Side-chain changes in a minibinder against a DjlA domain protein

The target is a co-chaperone DjlA N-terminal domain-containing protein from Alphaproteobacteria.

Target sequence: MFNSFFKKKIKNREKNISTLDENVFTIACILVEAALIDENFGSEEKKIITKIIKNNFKLNNIKEIQEVIERAVKSCKESSDLITFTRKIKQNWSIDKRIEVIEMLWKVCLVDGVLEPYEDMLIRRVSGLIYVDDKNRNIAKINALKKLDTYK

Starting minibinder sequence: SRERLDRFFARGRAAFDEISARVPPERLEEVEGFVFDSFRGAVRSGAHDDASVEAVIELARALADQ

In silico complex, binder last:
Amino acid sequence: MFNSFFKKKIKNREKNISTLDENVFTIACILVEAALIDENFGSEEKKIITKIIKNNFKLNNIKEIQEVIERAVKSCKESSDLITFTRKIKQNWSIDKRIEVIEMLWKVCLVDGVLEPYEDMLIRRVSGLIYVDDKNRNIAKINALKKLDTYK
Amino acid sequence: SRERLDRFFARGRAAFDEISARVPPERLEEVEGFVFDSFRGAVRSGAHDDASVEAVIELARALADQ
């Protein structure tokens, strides 16, 4: 979120865009975290995350989505506090929407059919931070696998 | 590379599983959070060595015994 004095002049216009952008940015940060730990964020990871965000938020502007993802990559490299990214989700999102976050994370991690140890630990960590229990985390996994089949 | 990081986290995962057998279910998120956050922080700071892994495991064991 931009908090500079330059934003006062366009505040109202960006207020509407920034609300959607804030949720997209938060989700992008969580999904990007799964891809970034080894610093190799490539075009294939960007494509998958773009598609997941597009479908979840019903957005049509691919370039805008990808720009938000690039902001998320930069933010994750500079700051790494998952508690900050997840706080709004925990406080403000319904249980069904919180489970959808875990489903999106499963989609990113399982796209190649192999779950790495870091990705498994990350999903368990995010689930704990947004109060999604083990049962719902597993349901989200099953749903992600079903939906990944339709992407191929 | 992802392979080095996966090996690093696999060691942490294995040690955590051994320690978590002693932790009541209601404390698992606390202990998992400490281990994950510590390993992630170590990787991001470039501290990938075995001493860093063992330090995290020792602290997690102490936390679990609380």

All structures here are computer models, and all effects on binding are predicted from them rather than measured.

Round 1 tests E29->Y in the binder's second helix, and the variant is predicted to bind about as strongly as the start. The glutamate only grazes target R125, G128 and L129. The tyrosine rests against G128, while binder R40 stops packing against target E33, so gain and loss may cancel. The starting design remains the current lead.

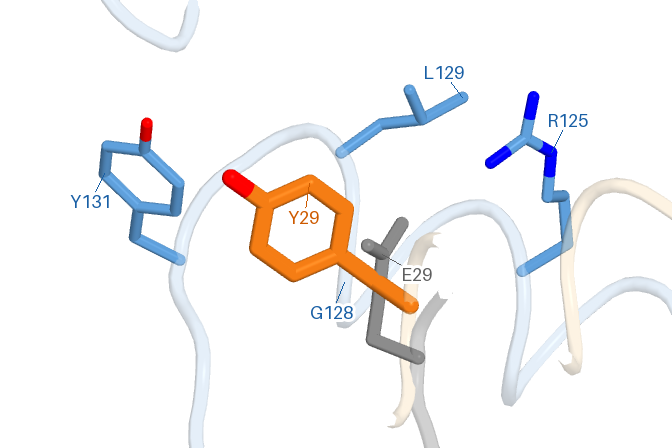
E29->Y near target R125, G128 and L129, with the old side chain gray, the new one orange and target residues blue. Each close-up shows one of several predicted models, with close polar atoms joined by dashes; the text counts only contacts that most of the models share.

In round 2, F9->W in the first helix gives a better predicted binder. Phenylalanine lies against target I37, P117 and Y118, whereas tryptophan covers Y118 and M121. Binder R13 also gains packing with target P117 and D120, although binder R40 loses its packing with target E33. The larger ring probably spans this hydrophobic patch better. The mutation is carried forward.

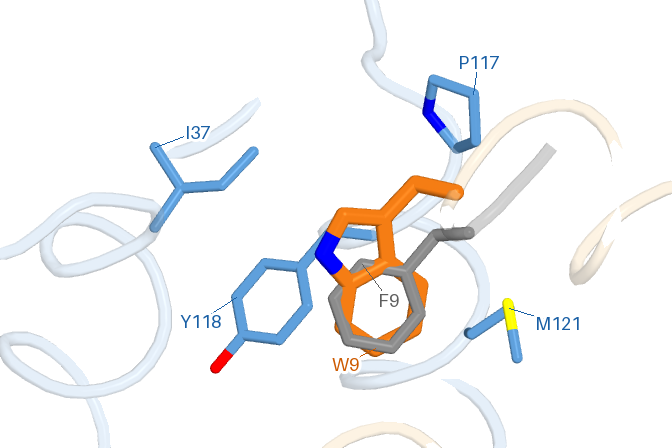
F9->W beside target I37, P117, Y118 and M121.

With W9->N in round 3, binding is expected to deteriorate. Tryptophan sits on target Y118 and M121, but the asparagine variant cannot be placed reliably, leaving no new contacts to interpret. A small polar amide is plausibly a poor substitute for a broad ring. The current lead keeps W9.

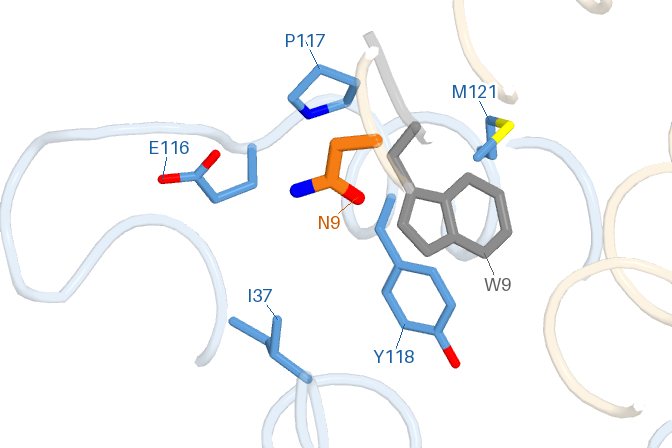
W9->N with target I37, E116, P117, Y118 and M121.

In round 4, R2->K near the start of the first helix is predicted to leave binding about unchanged. Arginine forms a salt bridge with D38 in a target loop, and lysine finds no lasting partner. That bridge therefore seems to contribute little. The current lead stays as it is.

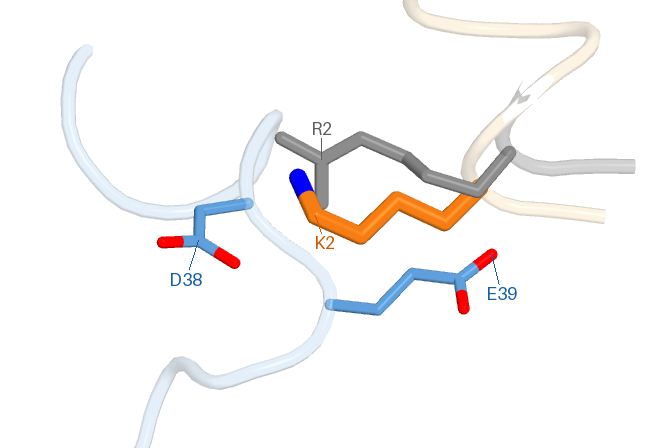
R2->K near target D38 and E39.

Round 5 brings V35->L in the second helix: a large predicted improvement. Valine only brushes target M121, and leucine has no stable contact with the target, so the contacts do not explain the result. Leucine favors helices more than valine does and might steady the binder itself, but this is conjecture. L35 joins W9 in the current lead.

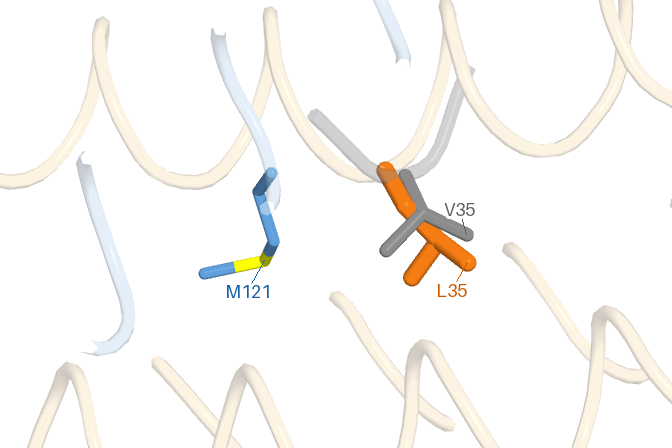
V35->L near target M121.

Round 6 evaluates D37->S in the second helix, and this binder is predicted to bind far more weakly than the current lead. Aspartate pairs with the positive charge of target R125, while neutral serine holds nothing on the target. Binder R40 gains packing with target E33 and binder R44 a salt bridge with target E39, but these apparently cannot replace the lost pair. D37 stays.

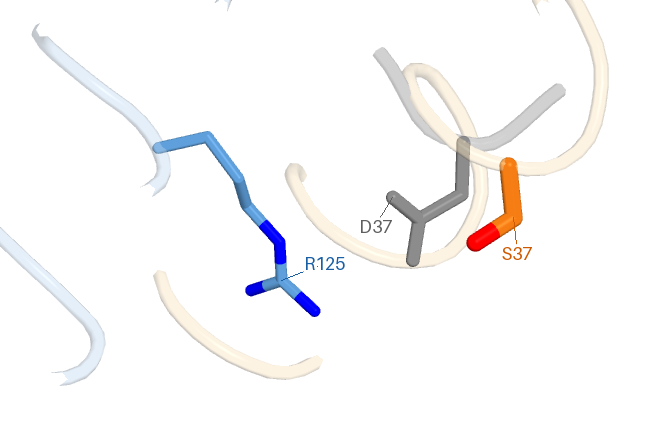
D37->S beside target R125.

In round 7, the F36->Y variant, also changed in the second helix, is modelled as a better binder. Phenylalanine nestles among target L82, Y118, M121, L122 and R125. Tyrosine keeps most of these, trades Y118 for target I37, and hydrogen bonds to target E33. Binder R40 reaches I37 too. The hydroxyl likely helps by meeting an acid at the edge of a largely hydrophobic site. The current lead becomes F9->W/V35->L/F36->Y.

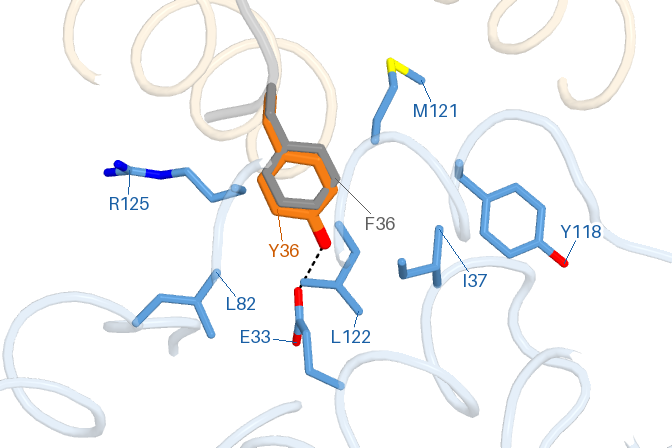
F36->Y among target E33, I37, L82, Y118, M121, L122 and R125.

For F16->W in the first helix, round 8 predicts that binding deteriorates. Both rings lie against target M121 and R124. Nearby, binder D17 loses its salt bridge to R124, and binder R40 leaves target I37 for hydrogen bonds to the backbone of target C76 and S79. The extra bulk may disturb its neighbors without reaching any new partner. F16 is retained.

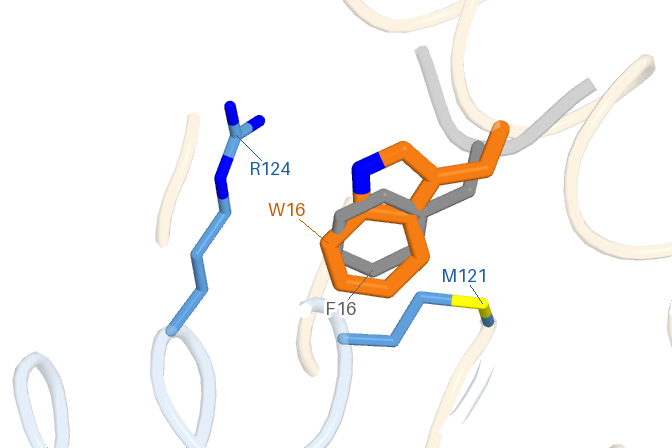
F16->W beside target M121 and R124.

In round 9, W9->K is predicted to make a far poorer binder. In the current lead, tryptophan touches target I37, Y118 and M121. Lysine runs along target P117 and Y118 and forms salt bridges with target D38 and E116, while the bridges from binder R2 to D38 and from binder E29 to target R125 disappear. New charge pairs, which must compete with water, seem a poor exchange for the ring's hydrophobic cover. W9 stays.

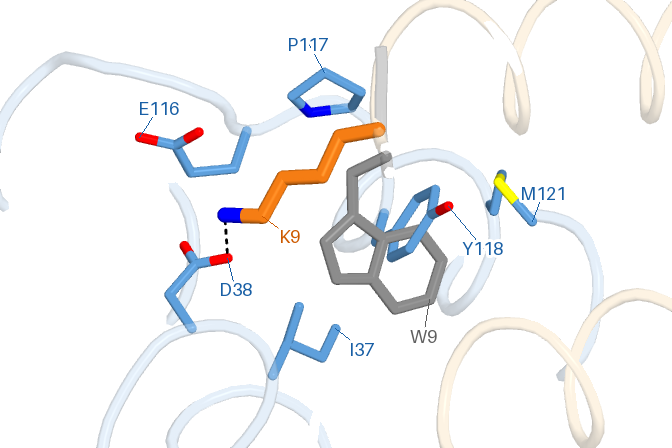
W9->K with target I37, D38, E116, P117, Y118 and M121.

Round 10 tries D37->E: a predicted impairment. Either acid forms the salt bridge to target R125, so charge alone does not account for the difference. Binder R40 gives up target I37 and hydrogen bonds to target S80, suggesting that the additional methylene shifts the local geometry. The penalty is smaller than with serine, but the current lead keeps aspartate.

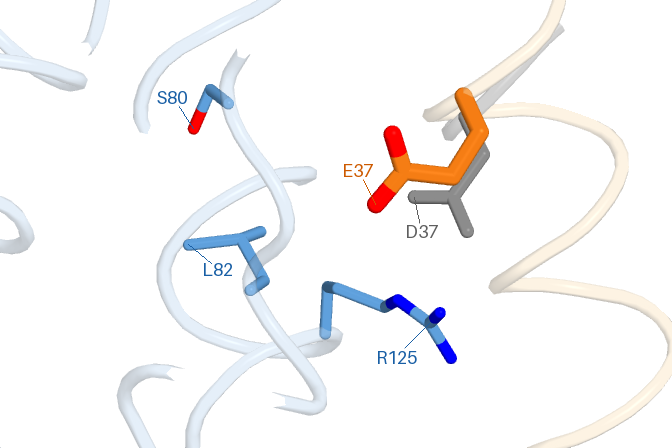
D37->E near target S80, L82 and R125.

Round 11 evaluates E32->G in the second helix, and the computed binding is far weaker. Glutamate forms a salt bridge with target R124, and glycine has no side chain to replace it. Binder D17 also loses R124, and binder F16 loses target M121. Both the missing charge and glycine's tendency to loosen helices could contribute. The mutation is dropped.

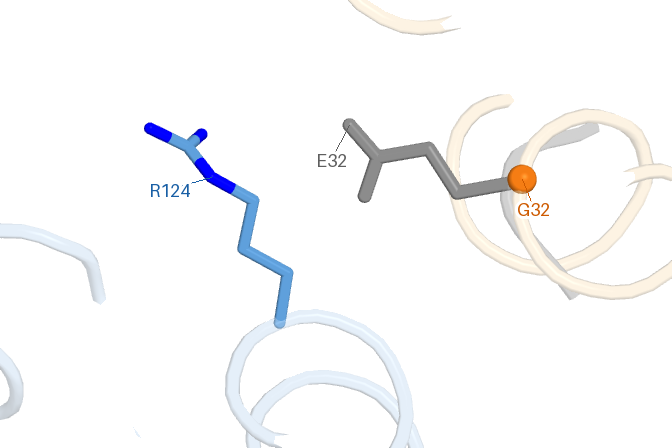
E32->G beside target R124.

In round 12, the Y36->L variant is a far worse predicted binder than the current lead. Leucine contacts target Y118, M121, L122 and R125, but lacks tyrosine's hydrogen bond to target E33 and its reach to target I37 and L82. Hydrophobic character alone appears insufficient here, and Y36 remains.

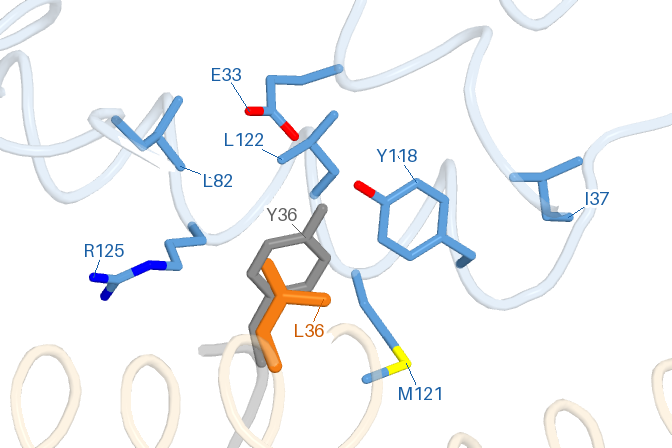
Y36->L among target E33, I37, L82, Y118, M121, L122 and R125.

With Y36->I in round 13, binding is expected to deteriorate sharply. Of tyrosine's target partners, isoleucine keeps only M121 and R125. Binder D17 and E29 also lose their salt bridges to target R124 and R125, though binder R44 gains one with target E33. Together with leucine, this suggests that the site needs the length and flat face of an aromatic ring. Tyrosine is kept.

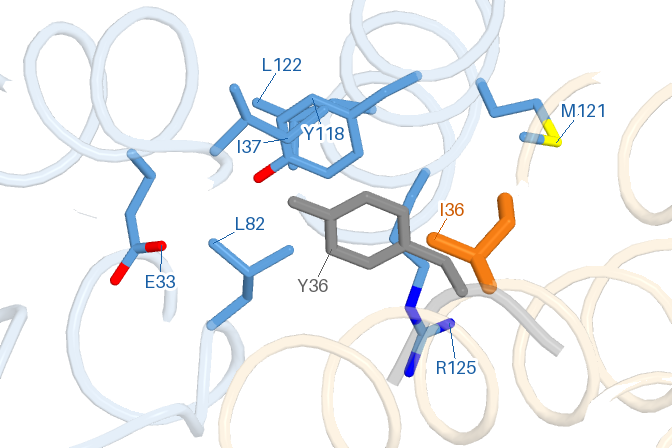
Y36->I among target E33, I37, L82, Y118, M121, L122 and R125.

In round 14, W9->M is predicted to leave the binder much poorer. Methionine settles on target P117 and Y118 but misses I37 and M121, which tryptophan covers. Binder E29 also lets go of target R125 and G128. A slim, flexible chain probably cannot span the patch, even when it is hydrophobic. The current lead is unchanged.

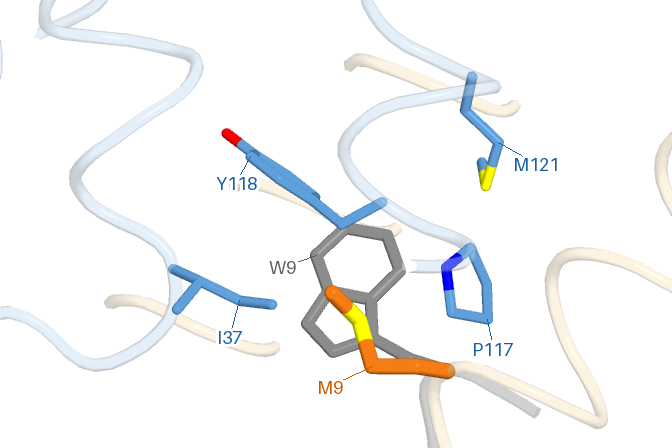
W9->M beside target I37, P117, Y118 and M121.

Round 15 introduces D37->Q: a large predicted impairment. The salt bridge to target R125 gives way to a glancing contact with target S80, and binder E29 loses R125 as well. Binder Y36 gains a hydrogen bond to target Y118, evidently without making up the loss. Both neutral replacements at binder position 37 cost more than glutamate, which points to charge first and length second. D37 stays.

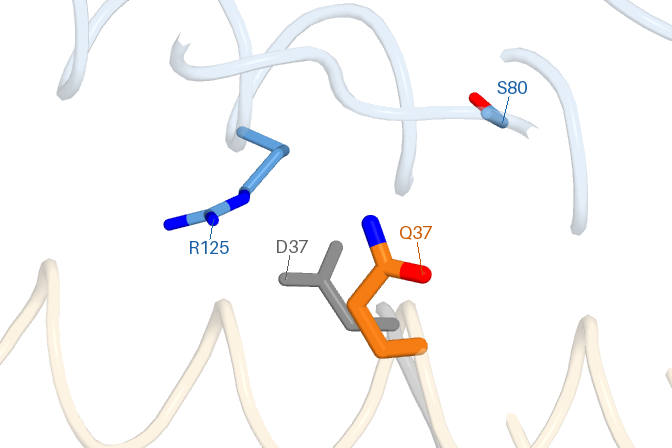
D37->Q near target S80 and R125.

Round 16 tests W9->R, and this variant is predicted to bind far more weakly. Arginine preserves packing with target I37 and Y118 and adds a hydrogen bond to the I37 backbone, but loses target M121. Of the residues tried at binder position 9, only tryptophan is seen to pack against M121, which may be part of its advantage. It is retained.

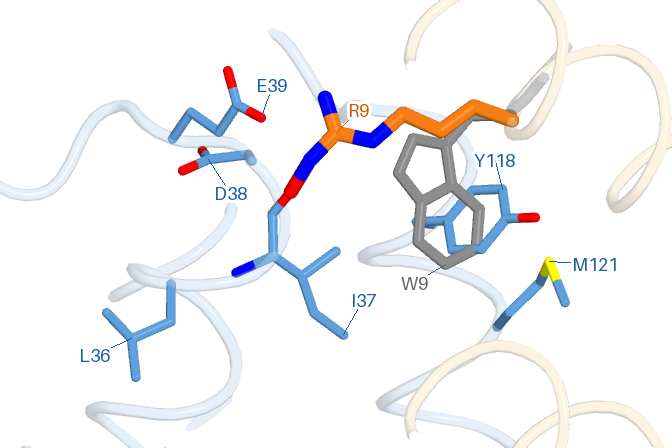
W9->R with target I37, D38, Y118 and M121.

In round 17, G33->D in the second helix gives a far worse binder in the prediction. Glycine scarcely meets target R125, while aspartate forms a salt bridge with it and presses against target I83. However, binder E29 loses target R125 and G128, and binder Y36 loses target I37. The new side chain may crowd a close approach and compete for an arginine that already has partners. G33 stays.

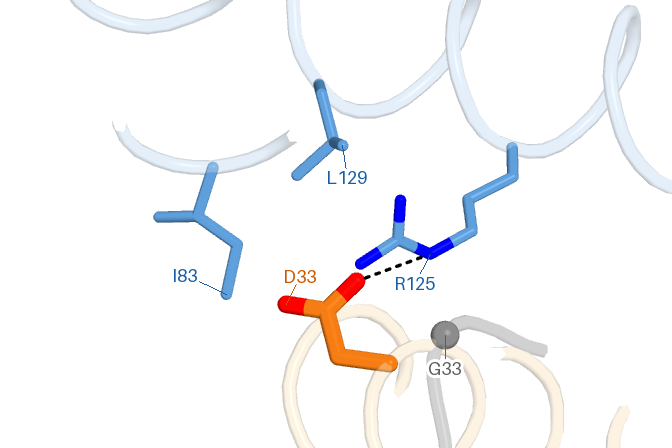
G33->D near target I83, R125 and L129.

The best design of the series is F9->W/V35->L/F36->Y, which has a confidently modelled interface and is predicted to bind far better than the start.

Its sequence: SRERLDRFWARGRAAFDEISARVPPERLEEVEGFLYDSFRGAVRSGAHDDASVEAVIELARALADQ

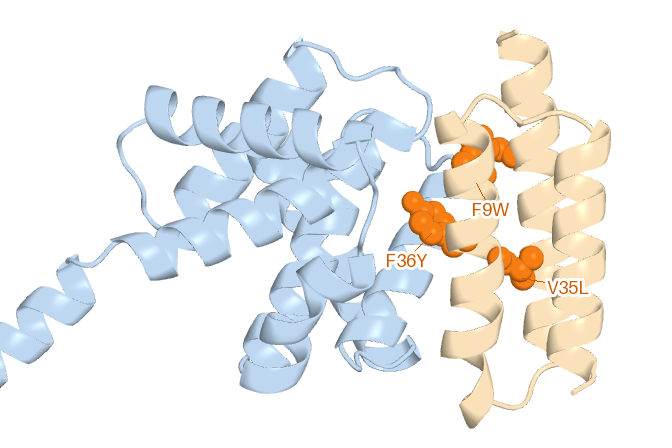
The whole complex, with the target pale blue, the binder pale orange and the side chains of F9->W/V35->L/F36->Y as orange spheres.

For this target, the predictions favor two aromatic anchors on the hydrophobic surface around target M121. Binder position 9 does best with tryptophan, spanning target I37, Y118 and M121. Binder position 36 does best with tyrosine, which combines broad packing with a hydrogen bond to target E33. In the binder, phenylalanine is preferred to tryptophan at 16, and leucine is strongly preferred to valine at 35, although it makes no steady contact.

Around these anchors, the predictions favor acids facing the target's arginines: binder E32 for target R124, and the short binder D37 for target R125. Binder positions 2 and 29 each tolerate the one substitution tried. The changes to avoid in the binder are non-aromatic residues at 9 or 36, removing the acid at 32 or 37, lengthening it at 37, and putting aspartate in place of G33, even when the replacement offers a new salt bridge.